The target is a polyketide cyclase from Actinomycetes.

Target sequence: MSSTSNFAAEHTIAAPLTAIYSTLCDIENTPSWNPAFTSAKATSTPGKFSIQALGLLRGTLELYQQADTVRMTITLPGLREESSWHLSSQGARTRVRHEIFQQGPLVALIGQHEASLVPGKRLSRLEQVVTTGSLA

Starting minibinder sequence: MTIKELLKLLKKLLKIVRKYKKLLKKSKDKKKIKKAEKKVLKEINKVRFKVKEYLFGVEDPPEFLDEFENINPDDLEEVTKILIEEAEQ

All structures and outcomes here are computational predictions, not measured results.

The first variant combines D75E and A87L in the binder's third helix. Asp75 hydrogen-bonds to target Ser3 and rests against Ser2 and Pro105, while Ala87 grazes target Leu56. The calculation disfavors the pair. Glu75 keeps those contacts and adds a hydrogen bond to the Ser2 backbone, and Leu87 packs against Leu56, so the contacts do not explain the loss. The starting design remains the reference.

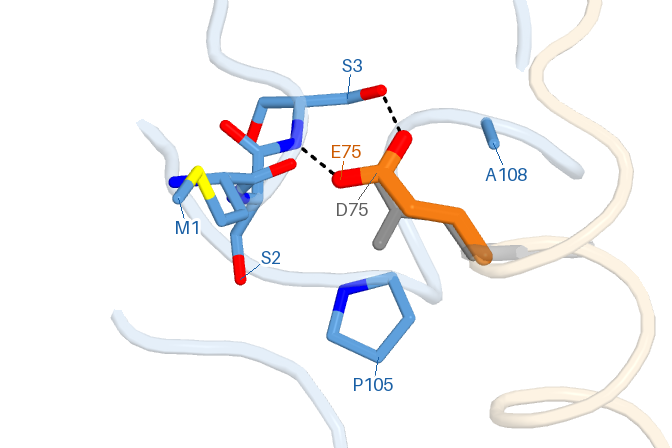
D75E near target Ser2, Ser3 and Pro105, with the old side chain gray, the new one orange and target residues blue. In every panel, a dashed line is a polar contact in that particular model; the description keeps to bonds found in a majority of the models.

Next come R48E and D75F. Arg48, in the second helix, lies against target Leu109 and hydrogen-bonds to the backbone of Leu109 and Ile110; Asp75 bonds to target Ser3. Computed binding goes down sharply. The binder shifts, Glu48 retains only the packing, and Phe75 meets only target Met1. Lost hydrogen bonds or the bulky ring may contribute, but the replacements cannot be separated.

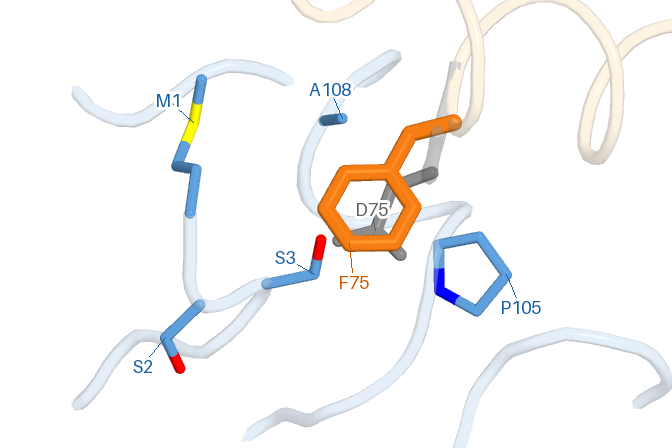
D75F beside target Met1, Ser3 and Pro105.

E86Q removes the charge from a third-helix residue lying against target Leu56 and Leu57. The prediction is essentially unchanged, and Glu86 stays. Gln86 keeps both contacts and adds target Pro77, suggesting that this nonpolar patch does not require the charge.

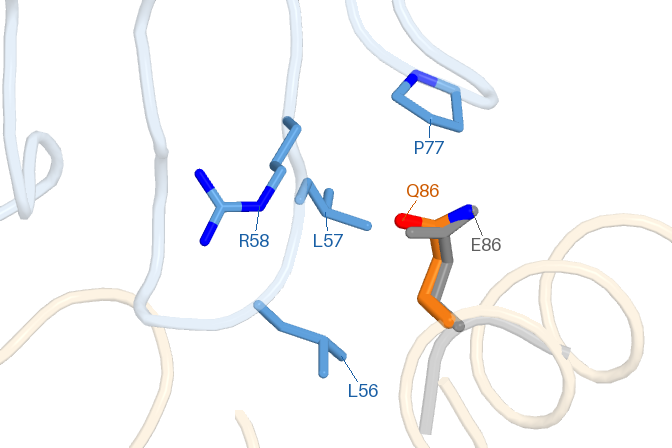
E86Q with target Leu56, Leu57 and Pro77.

F56Y adds a hydroxyl to the second-helix ring touching target Pro35, while D75W replaces the partner of target Ser3. This variant is strongly disfavored by the calculation, which finds no reliable placement for the binder. Both aromatics tried at 75 accompany large losses, hinting at limited room, although neither is tested alone.

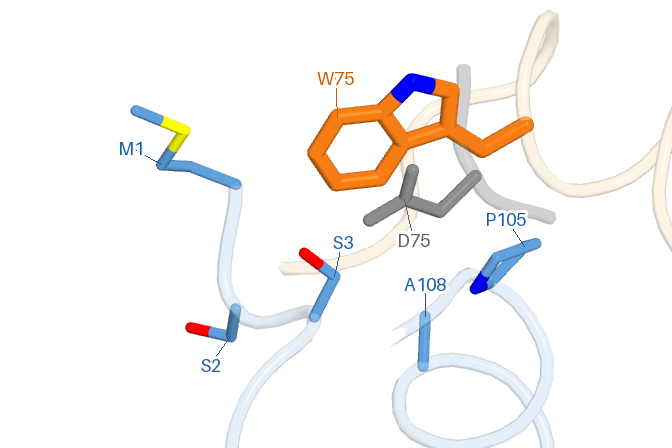
D75W near target Ser2, Ser3 and Pro105.

R48A trims away the arginine that bonds to the target backbone at Leu109 and Ile110. Computed binding goes up, and this becomes the reference. Ala48 only brushes Leu109, but binder Lys52 now packs against both residues and hydrogen-bonds to the Ile110 backbone. The small side chain may let lysine take over, since its amine suits a backbone carbonyl and its carbon chain suits nonpolar neighbors.

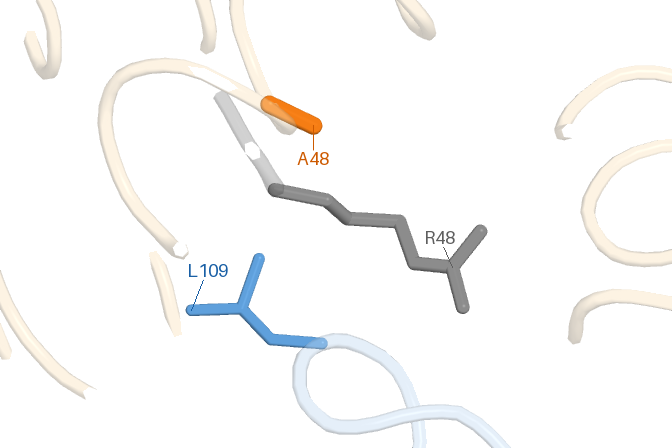
R48A beside target Leu109, with the old binder laid onto the new pose.

E86D shortens the side chain lying against target Leu56 and Leu57 by one carbon. The calculation heavily disfavors it and yields no dependable pose. Since glutamine is tolerated, length probably matters: aspartate offers the leucines less nonpolar surface and holds its charge nearer the helix.

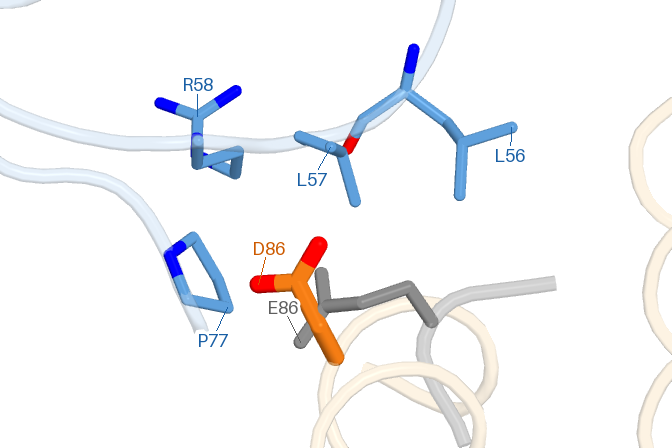
E86D with target Leu56, Leu57 and Pro77.

The next variant carries Y54H, E67D and V79A. Tyr54, in the second helix, has no lasting target contact. Loop residue Glu67 touches target Gly111 and bonds to the Gln112 backbone, and third-helix Val79 packs against target Pro105 and Leu106. The calculation favors the combination, and all three enter the reference. In a shifted pose, His54 grazes target Leu54, Asp67 loses contact, and Ala79 adds target Leu109 to its neighbors. Binder Phe64 and Asp66 now meet target Gly111, and binder Leu65 meets His113. Alanine may allow a closer fit, though no replacement can be credited alone.

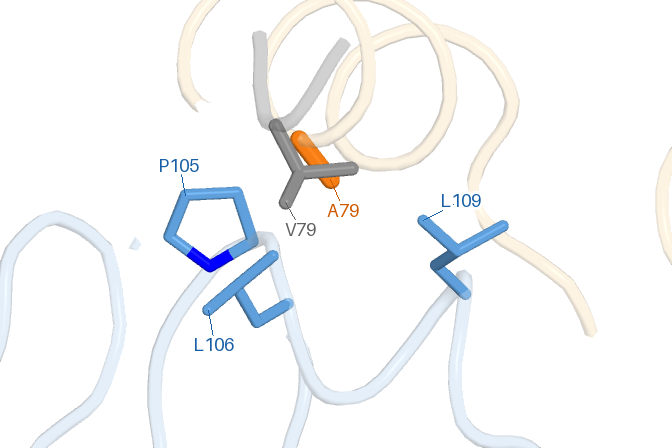
V79A among target Pro105, Leu106 and Leu109.

E78A shortens a third-helix residue resting on target Pro105. Computed binding holds steady, and the reference keeps Glu78. Ala78 still touches the proline, so the carboxylate appears to add little.

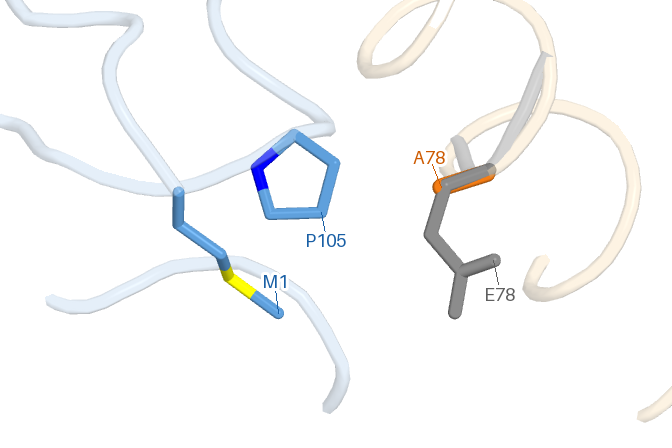
E78A near target Met1 and Pro105.

F56M and D75P replace the ring against target Pro35 and the aspartate bonded to target Ser3. The variant comes out about level and is not retained. The binder moves: Met56 skims target Glu114, Pro75 packs against target Pro105 and Ala108, and binder Asp60 forms a salt bridge with target Lys121. The Ser3 bonds thus seem dispensable when other contacts compensate.

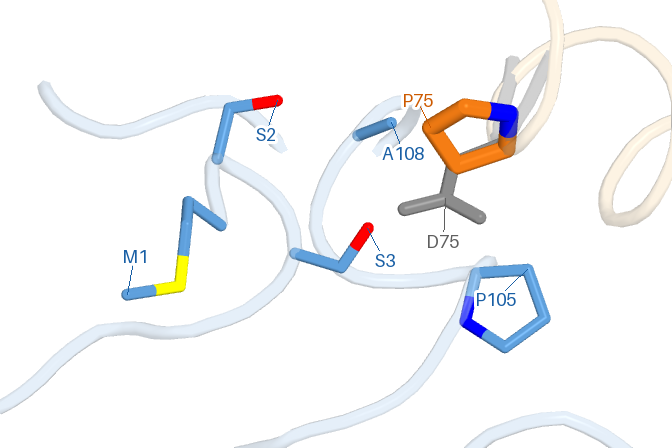
D75P near target Ser3, Pro105 and Ala108.

K30G alters a second-helix position with no stable target contact. The calculation shows no real preference, so Lys30 stays. Binder Leu55 gains a contact with target Pro35, but Gly30 remains away from the interface, which probably explains the indifference.

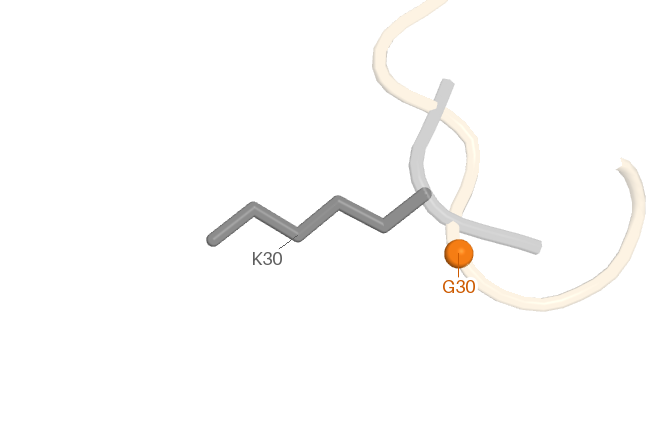
K30G, with no target residue close enough to draw.

K52A is paired with the reversion A79V. In the reference, Lys52 forms a salt bridge with target Glu114 while sitting near the like-charged Lys121, and Ala79 touches target Pro105, Leu106 and Leu109. Computed binding falls a long way. Ala52 makes no steady contact, Val79 misses Leu109, and the pose shifts, removing the binder loop's contacts with target Gly111 and His113. The lost salt bridge, the bulkier valine or both could be responsible.

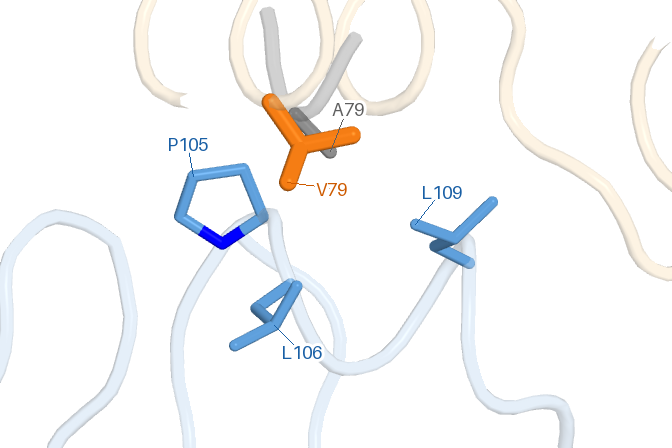
A79V among target Pro105, Leu106 and Leu109.

E63A and F68I change two binder loop residues, neither in steady contact with the target. The pair is favored by the calculation and becomes the reference. The new side chains make no lasting contact either, but binder Phe64 gains target Leu109 and binder Ile71 gains target Ala108. The benefit is probably indirect, through how the loop settles.

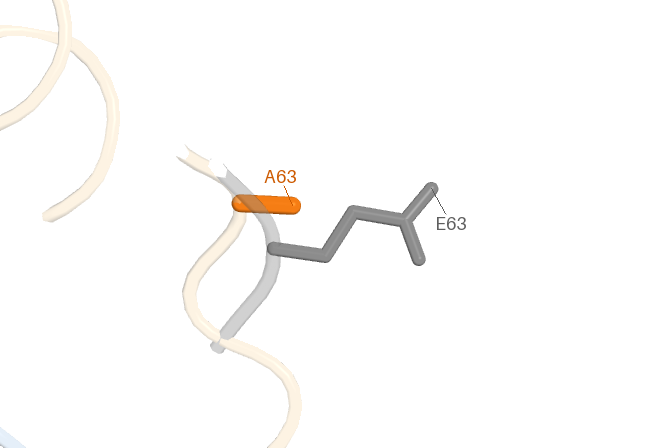
E63A, with no target residue within drawing range.

I71A cuts back the loop residue packed against target Ala108. Computed binding goes down. Ala71 scarcely reaches Ala108, and binder Leu65 and Asp66 lose their packing on target His113 and Gly111. Isoleucine's nonpolar bulk likely helps seat the whole loop.

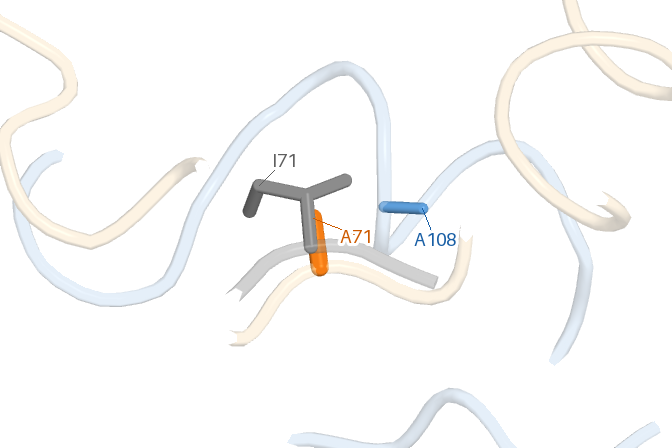
I71A beside target Ala108.

I16A, E86A and A87V are tried together. First-helix Ile16 has no steady target contact, Glu86 spans target Leu56, Leu57 and Pro77, and Ala87 grazes Leu56. The calculation disfavors the set. Ala16 stays out of contact, Ala86 and Val87 reach only Leu56, and binder Phe64 loses target Leu109 through Gly111. Reduced reach at 86 is a plausible cause, though the other replacements may contribute.

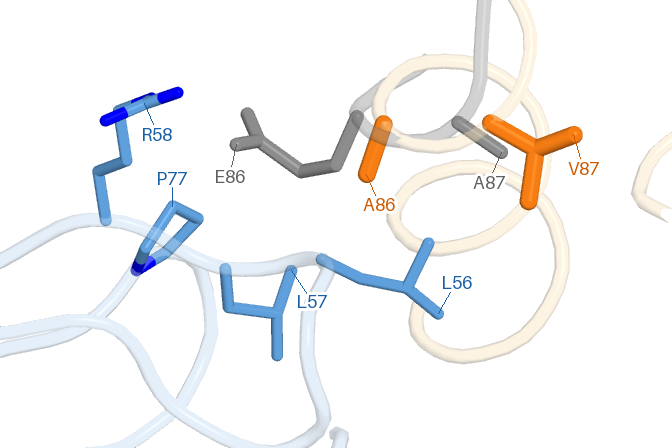
E86A and A87V with target Leu56, Leu57 and Pro77.

N72F replaces a loop residue hydrogen-bonded to the backbone of target Met1, and D74W replaces a third-helix residue without a steady partner. Predicted binding declines. Phe72 packs against Met1 but cannot make the hydrogen bond, and Trp74 finds no partner. Although binder Lys52 regains target Leu109 and Ile110, binder Ile44 and Phe56 lose Leu109 and Pro35 respectively. The rings apparently offer too little in exchange.

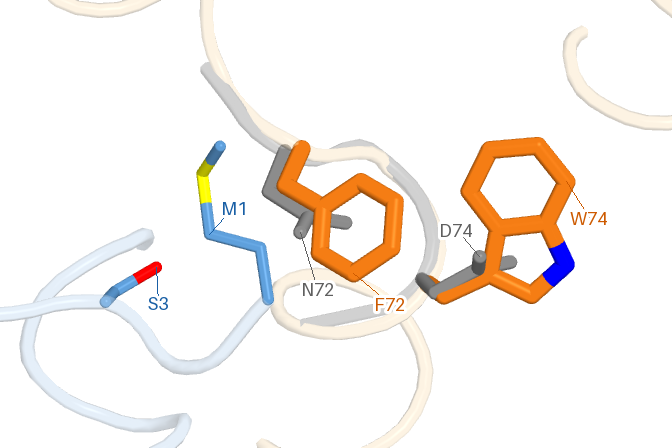
N72F and D74W near target Met1 and Ser3.

L65Y and D66T act on adjacent loop residues. Leu65 rests on target His113, while Asp66 touches target Gly111 and Gln112 and bonds to the backbone of Gln112 and His113. The variant is disfavored by the calculation. Tyr65 makes new backbone hydrogen bonds from target Ala108 through Gly111, but Thr66 loses contact and binder Phe64 leaves Leu109 and Ile110. The new bonds seemingly fail to repay the disrupted loop.

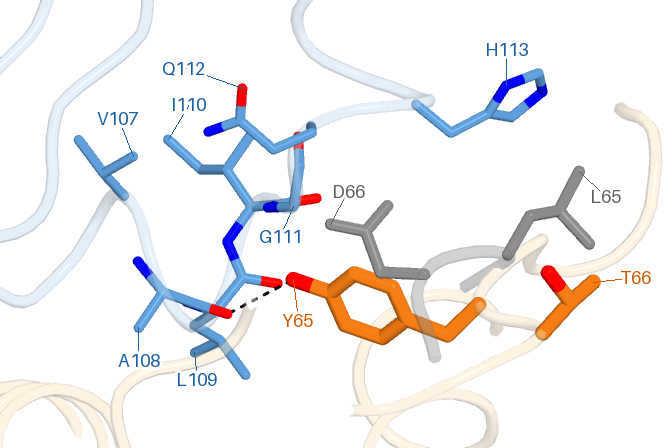
L65Y and D66T along target Ala108 through His113.

D66R reverses the charge facing the target backbone at Gln112 and His113, while E86A shortens the residue spanning target Leu56, Leu57 and Pro77. Computed binding again goes down. Arg66 has no steady contact, Ala86 keeps only Leu56, and binder Phe64 and Leu65 lose target Gly111 and His113. Aspartate's carboxylate may suit backbone amides better than arginine or threonine does, though neither replacement is tested alone.

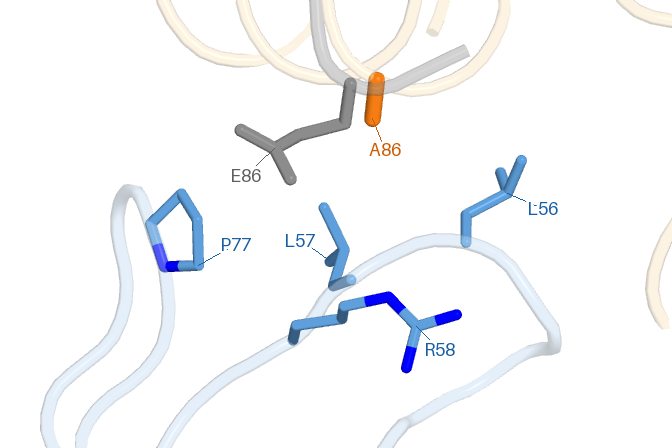
E86A with target Leu56, Leu57 and Pro77.

The best design overall is the reference carrying R48A, Y54H, E63A, E67D, F68I and V79A. The calculation favors it over the start by a wide margin and places its interface with confidence.

Final sequence: MTIKELLKLLKKLLKIVRKYKKLLKKSKDKKKIKKAEKKVLKEINKVAFKVKEHLFGVEDPPAFLDDIENINPDDLEEATKILIEEAEQ

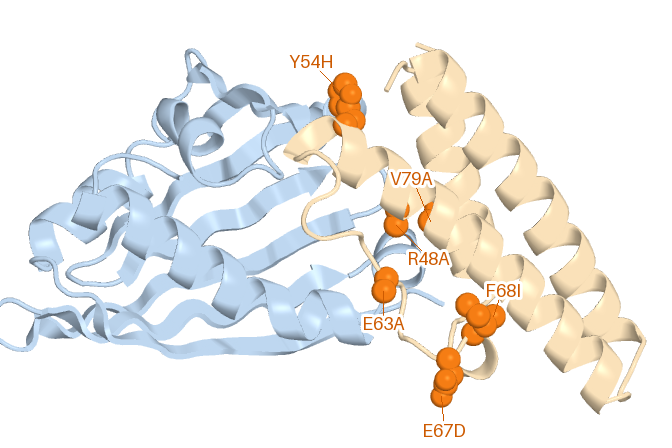
The final complex, with the target pale blue, the binder pale orange and side chains that differ from the start as orange spheres.

The predictions favor nonpolar cover for the target's Pro105 to Ile110 stretch, supplied by binder Ile44, Phe64, Ile71, Leu76, Ala79 and Leu83. Position 71 needs bulk, whereas a small residue is favored at 48 and, less certainly, at 79. Binder Leu55, Phe56 and Ile82 cover target Leu54, Pro35 and Pro77 respectively. Against target Leu56 and Leu57, position 86 does best with the reach of glutamate or glutamine. In the loop, the predictions favor keeping Leu65 on target His113 and Asp66 as a backbone hydrogen-bond partner. Position 75 suits a compact residue, aspartate or possibly proline.

The clearest things to avoid are aspartate at 86 and alanine at 71. Aromatics at 72, 74 or 75, alanine at 52 or 86, and replacements of Asp66 also accompany predicted losses, but only in combination with other changes.